Substitutions in a minibinder against a Desulfoluna thioredoxin family protein

The target was a thioredoxin family protein from Desulfoluna, possibly a single domain of it.

Target sequence: MPETITRLRVGTNAIGIIGLTYHLAEVAKSHGEASDTEITEALFTRLKKRNFIAPGVSERYRHAFFKAYLNFTGRELPGETEETGTGPLSVLILGTGCARCETLESDVRQILSETGITAECDHLRDPGEIAAYGCFAYPGLVINDQLKLAGRVPTQQELKTLLEKAS

Starting binder sequence: SSRRELARDVQDGKNFLRNALEMGDSKEKIEEIVALILNKYAPKGYSEKEVEEARKELEKFIREERRRLRRRRSQ

Folding the sequences together gives this model.
Amino acid sequence: MPETITRLRVGTNAIGIIGLTYHLAEVAKSHGEASDTEITEALFTRLKKRNFIAPGVSERYRHAFFKAYLNFTGRELPGETEETGTGPLSVLILGTGCARCETLESDVRQILSETGITAECDHLRDPGEIAAYGCFAYPGLVINDQLKLAGRVPTQQELKTLLEKAS
Amino acid sequence: SSRRELARDVQDGKNFLRNALEMGDSKEKIEEIVALILNKYAPKGYSEKEVEEARKELEKFIREERRRLRRRRSQ
């Protein structure tokens, strides 16, 4: 029924989506010959009726809905080849620049240097941008657009494992 | 997964909002942050009543914090 709530990964966060499976099935029936863009917009329009989606994150939801559709219909995700590492890692430190945030950033840069992993490392301080990654406690760590942790500084070994697995 | 868990979640939301308010984020950005916080509650199994109570508490906190910040600036 349309009122069933399904957990869906939107960015790095798991969000309850009302009616996801119902609307995936309906769009699969009505848009079987449609372009990916038309499918995505149909899903967004239907799901927006019962799910609050802030304007600033609408594209993130669109991508998540379309990914769910691909899985639902058995199609391969077009972006899976992007995860094979054709470019450098993207690492984001999330926080207001507190001492713990600086410790995390320093640890990341040291490990990248020691392991030789090529990465772009940056520090986001704007609360709206931080919240859009699903992070509500500092410091946060995002690797390749996925929130890996929030509200703590990992051990250097844990951090090395996270960075090596992403490279 | 009880009233204690909700109270922690609401307090975490308040702490995050305090930082955003102190940085001078716009009303629109603050509203967006509240929406993102409440969307994260949905998979935790809180009732509609609990989510609405949390919303009201976050909105009350925002009003109180904005008033506090205005008083500091006028001193």

All the structures and outcomes you will meet here were computed by a model, and none was measured in an experiment.

We begin with binder Ile33 to Leu, in the second helix. This design was predicted to bind more weakly than its parent, the starting binder. Ile33 had rested against Pro127, Gly128 and Ala131 on a target helix, and with leucine the model could not place the binder reliably. The two side chains are the same size but branch at different points, so this shallow surface probably demanded a particular shape as well as hydrophobicity.

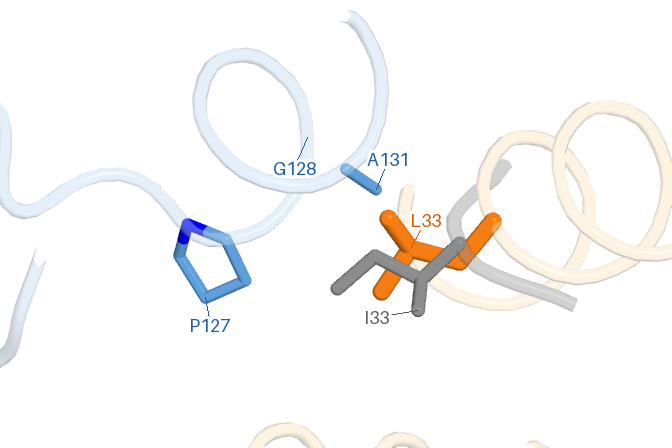
Binder Ile33 to Leu beside target Pro127, Gly128 and Ala131, with the old side chain in gray, the new one in orange and target residues in blue. Throughout, dashed lines are the polar contacts of just the one model drawn; the text goes by what most predictions agree on, which may be fewer bonds.

In the binder's first helix, Phe16 to Val made binding less likely, by the model. The phenylalanine had reached across target Pro127, Ile130, Ala131, Phe136 and Tyr138, a hydrophobic patch formed by a helix and a neighboring loop. With valine there was no dependable docking arrangement to inspect. A side chain that short presumably left much of the patch uncovered.

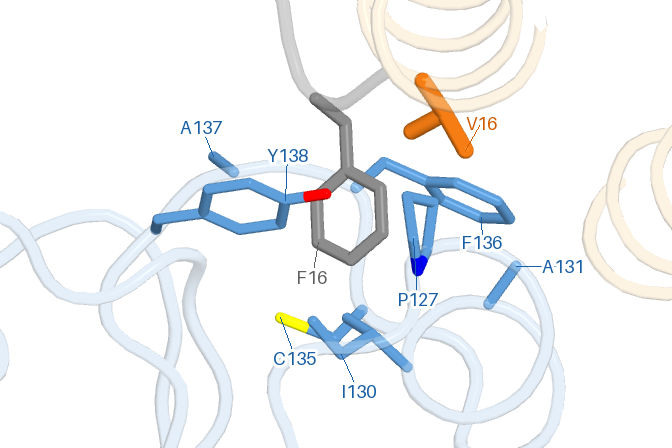
Binder Phe16 to Val, with target Pro127, Ile130, Ala131, Phe136 and Tyr138 among the surrounding residues.

Binder Lys40 to Glu, in the second helix, left predicted binding about the same. The lysine had hydrogen bonded to the backbone of target Gly134 and lain against Phe136. Glutamate lost the hydrogen bond but touched both residues, while binder Glu32 picked up a contact with target Phe52. Either that bond contributed little or the new contacts made up for it. The parent was kept.

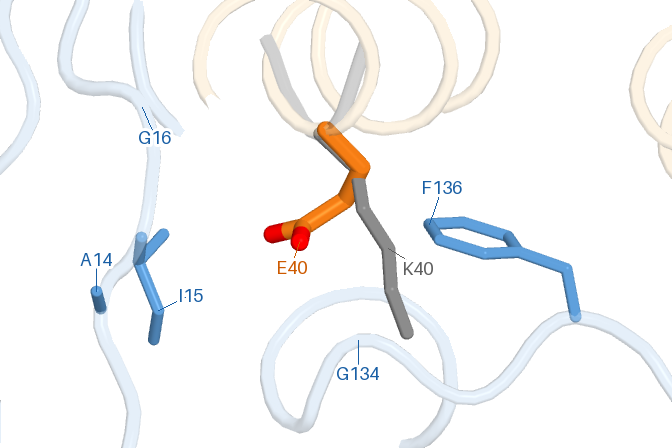
Binder Lys40 to Glu near target Gly134 and Phe136, with the old binder superimposed on the new pose.

The substitution of Lys29 to Ser, also in the binder's second helix, was expected to hurt. Lys29 had formed a salt bridge with target Asp126, in the loop just before Pro127. Serine has neither the charge nor the reach for that, and the model became unsure where the binder belonged. Binder Asp25 also sat near Asp126, so the lysine may have been offsetting the repulsion between those acids.

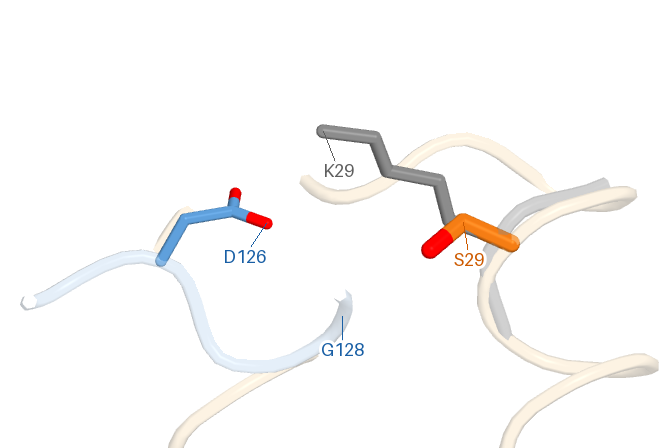
Binder Lys29 to Ser near target Asp126 and Gly128, with the variant superimposed on the parent's pose.

Back in the first helix, binder Phe16 to Leu gave a design predicted to bind more weakly. Leucine is larger than valine, yet it too yielded no trustworthy pose in place of the ring's contacts from target Pro127 across to Tyr138. Taken together, the two substitutions suggested that this patch preferred a broad aromatic side chain to a smaller aliphatic one.

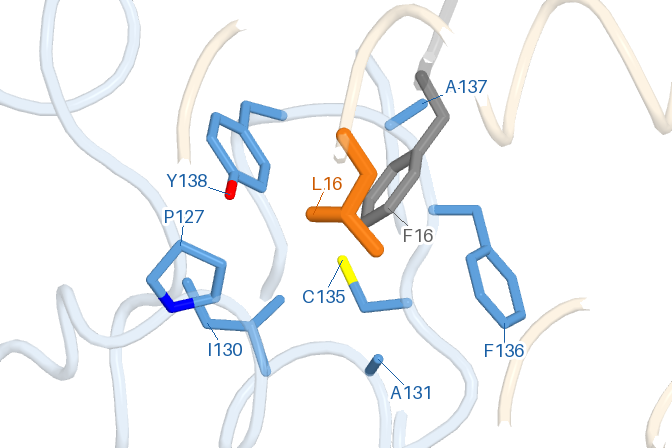
Binder Phe16 to Leu facing target Pro127, Ile130, Ala131, Phe136 and Tyr138.

With Pro43 to Ala, at the end of the binder's second helix, the design was predicted to bind more tightly. The proline had made no lasting contact with the target. Alanine settled against Arg7, Ala14 and Ile15 in the target's strands, and its backbone hydrogen bonded to Arg7. Elsewhere, binder Asp12 met target Ala137, and binder Glu32 and Leu36 replaced Ala35 against target Phe52. Binder Ile33 lost touch with target Gly128, and binder Asp25 moved away from the like charge of target Asp126.

Proline constrains the backbone, so removing it may have let the helix end sit more comfortably, although with so many contacts moving we cannot single one out. This design became the parent.

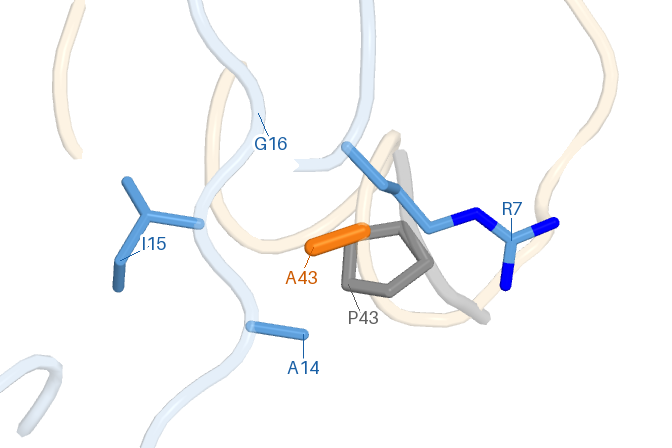
Binder Pro43 to Ala beside target Arg7, Ala14, Ile15 and Gly16, with the old binder superimposed on the new pose.

Binder Glu32 to Lys, a charge reversal in the second helix, was predicted to make binding much tighter. Glutamate had touched target Phe52, and lysine kept that contact while also reaching Arg50. Binder Ile33 gained contacts with target Gly128 and Ala131, and binder Asn39 with target Ile5. In exchange, binder Leu36 left target Phe52, and the backbone hydrogen bonds from binder Asn39 to target Gly16 and from binder Ala43 to target Arg7 were lost.

You might look for a new salt bridge, but none appeared, and a lysine beside an arginine is no obvious electrostatic gain. Its longer hydrocarbon stem may have fitted better, or the whole helix may have seated better. The contacts did not fully explain so large an effect. Lys32 was carried forward with Ala43.

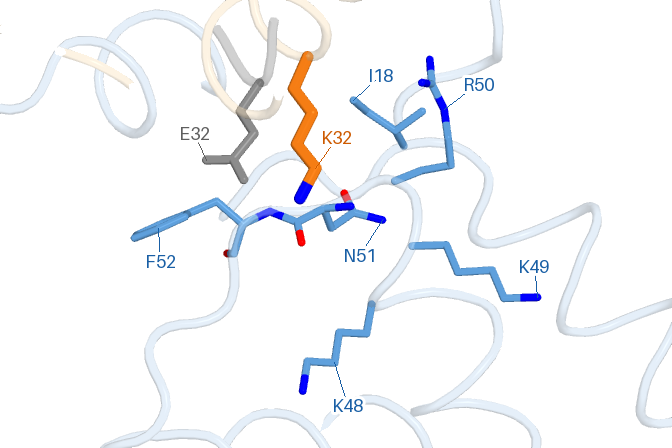
Binder Glu32 to Lys, with target Lys49, Arg50 and Phe52 among the nearby residues.

Further along that helix, Ile37 to Asp left the binder far less likely to bind, by the model. Isoleucine had leaned on target Phe136, and with aspartate no convincing complex emerged. The likely reason was the cost of putting a charged group against a hydrophobic ring, where it would lose water and find no partner. Aspartate is also a poor helix former.

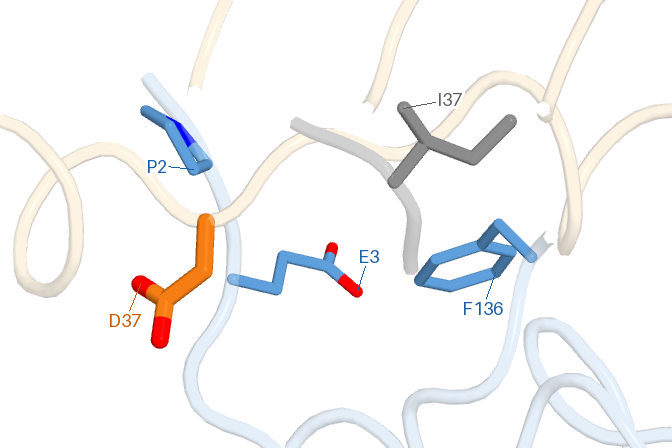
Binder Ile37 to Asp with target Pro2, Glu3 and Phe136, the variant superimposed on the parent's pose.

At the same binder position, Ile37 to Ala was expected to help. Alanine still touched target Phe136, although binder Leu36 no longer did. Set beside the aspartate result, this suggested that the site needed a nonpolar group but little bulk. Alanine's preference for helices may also have contributed, since no new contact accounted for the gain. The parent now carried Lys32, Ala37 and Ala43.

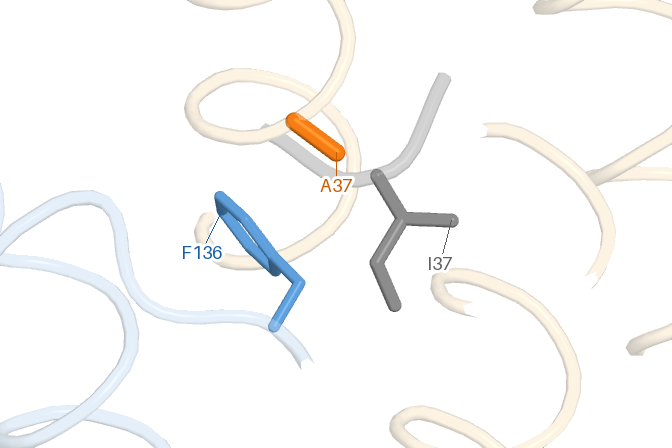
Binder Ile37 to Ala beside target Phe136.

Binder Ala35 to Met, again in the second helix, made no appreciable difference to predicted binding. Alanine had only grazed target Ile18, and methionine found no consistent partner. The extra hydrophobic length apparently had nothing to fill at this edge of the interface, and the parent stayed as it was.

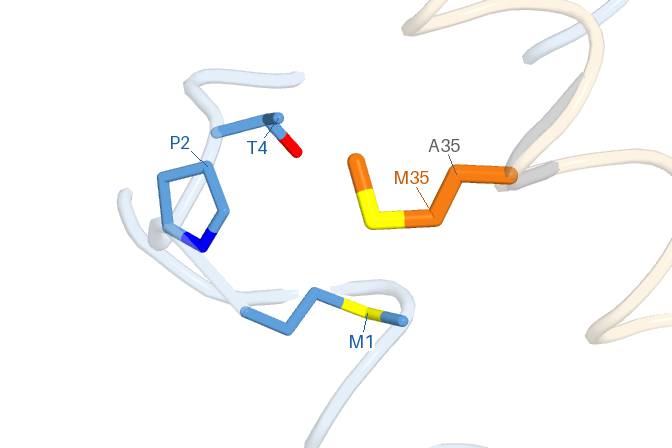
Binder Ala35 to Met with target Met1, Pro2 and Thr4, the old binder superimposed on the new pose.

One residue along, Leu36 to Ala was predicted to weaken binding greatly. Both side chains touched target Ala131, but with alanine the binder shifted on the target. Leucine's bulk probably filled the space beside that small target residue and held the helix in position. Notice that trimming to alanine had opposite predicted effects at adjacent binder positions, even though each kept its contact.

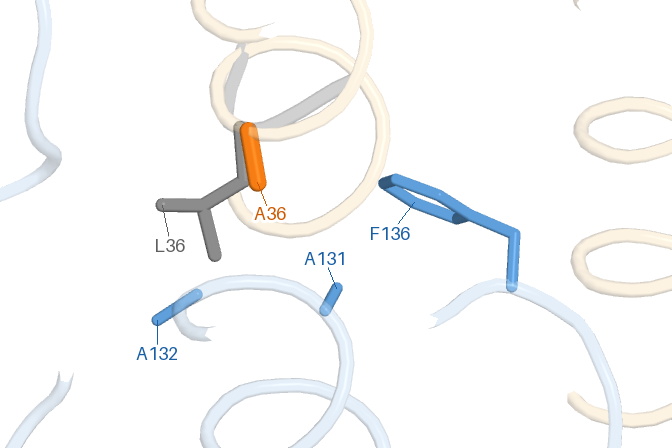
Binder Leu36 to Ala near target Ala131, Ala132 and Phe136, with the old binder superimposed on the new pose.

In the loop after the binder's second helix, Tyr46 to Phe was expected neither to help nor to hurt. Neither ring had a persistent contact with the target, so the missing hydroxyl cost no bond across the interface. The pose did move, and binder Lys32 lost target Phe52, with no clear effect on the outcome. The substitution was not kept.

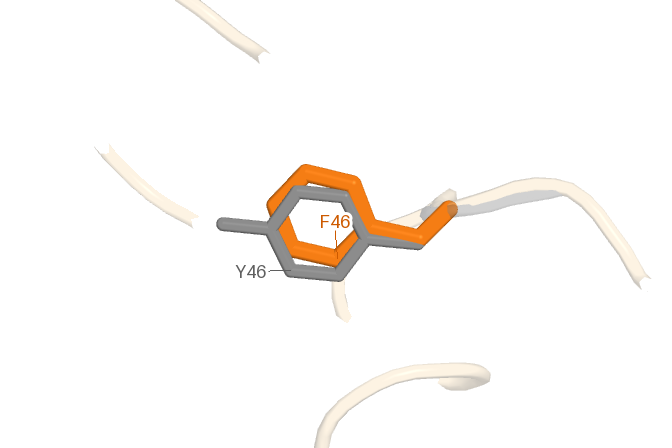
Binder Tyr46 to Phe, with the old binder superimposed on the new pose and no target residue near enough to draw.

For Met23 to Phe, in the binder's first helix, the prediction was weaker binding. Methionine had lain against target Pro127, and phenylalanine touched both Pro127 and Asp126. More contact was therefore no guarantee of a better design. The rigid ring may have fitted less well than flexible methionine, or crowded the aspartate that paired with binder Lys29.

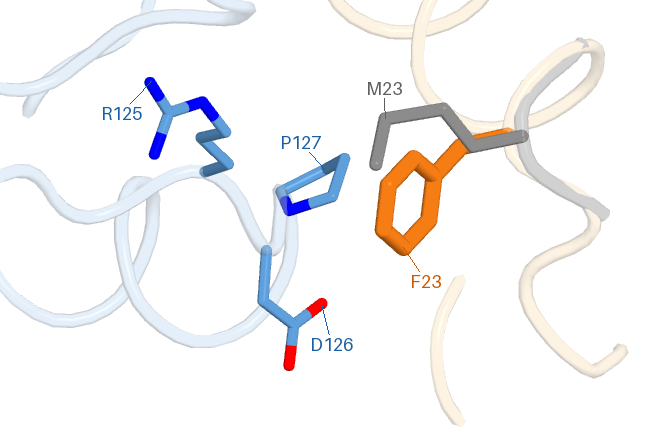
Binder Met23 to Phe near target Arg125, Asp126 and Pro127, with the old binder superimposed on the new pose.

Over in the binder's third helix, Arg55 to Lys gave a design about as likely to bind as the parent, by the model. Neither residue engaged the target, and the positive charge was preserved, which plausibly explained the indifference. Arg55 stayed.

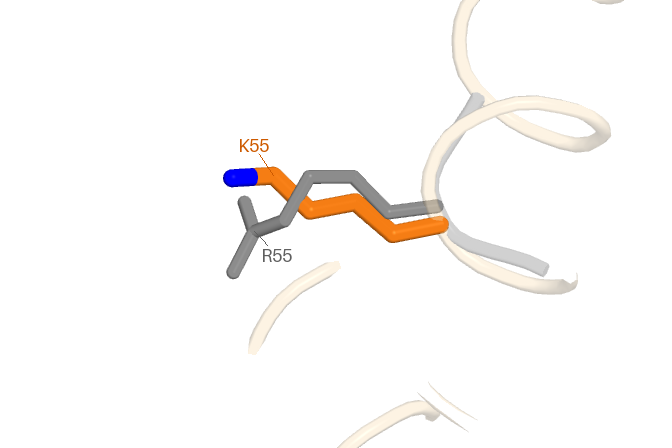
Binder Arg55 to Lys, with no target residue near enough to draw.

Near the end of that helix, binder Arg73 to Lys left predicted binding essentially unchanged. This too exchanged one basic side chain for another away from the interface, with no target contact to gain or lose. The parent was retained.

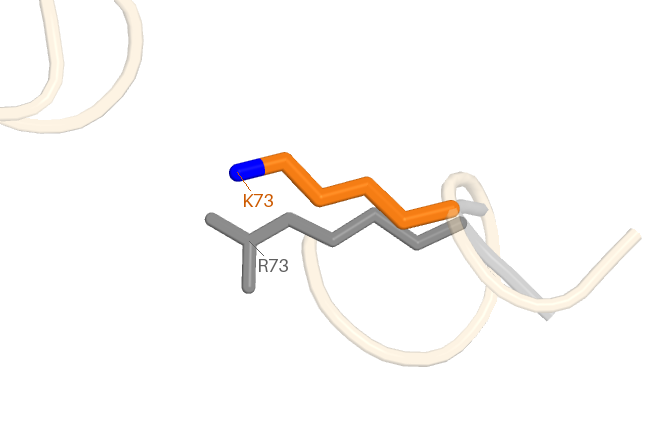
Binder Arg73 to Lys, with the old binder superimposed on the new pose and no target residue within drawing range.

The best design overall thus combined Glu32 to Lys, Ile37 to Ala and Pro43 to Ala. It was predicted to bind much more tightly than the starting binder, and the model was confident of its interface.

Final binder sequence: SSRRELARDVQDGKNFLRNALEMGDSKEKIEKIVALALNKYAAKGYSEKEVEEARKELEKFIREERRRLRRRRSQ

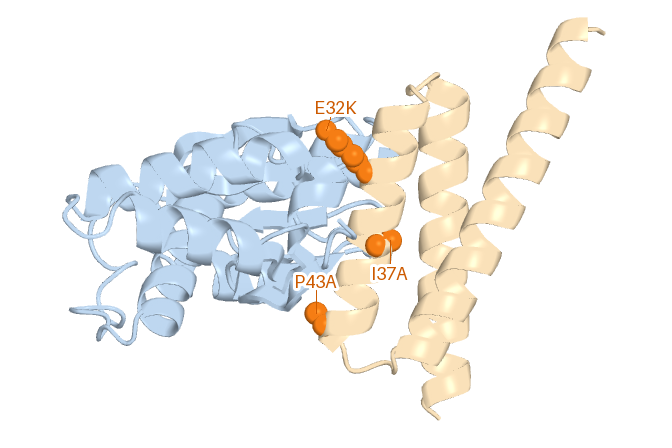
The whole final complex, with the target in pale blue, the binder in pale orange and the side chains that differ from the start as orange spheres.

So what did this target want? The predictions favored close nonpolar coverage of its surface from Pro127 to Tyr138. On the binder, that meant an aromatic ring at position 16, isoleucine at 33, a bulky leucine at 36, flexible methionine at 23 and a small alanine at 37. They also favored lysine at 29 to pair with target Asp126, lysine over glutamate at 32 beside target Phe52, and alanine over proline at 43, although Ala43 was not among the final contacts.

Binder Asn19 and Asn39 hydrogen bonded to target Tyr138 and the Gly16 backbone in the final model, but neither was varied. Binder positions 35, 40, 46, 55 and 73 tolerated the substitutions tried. What the predictions argued against was shrinking Phe16 or Leu36, reshaping Ile33, putting a rigid ring at 23, giving up the Lys29 salt bridge, or placing an acid at 37 against target Phe136.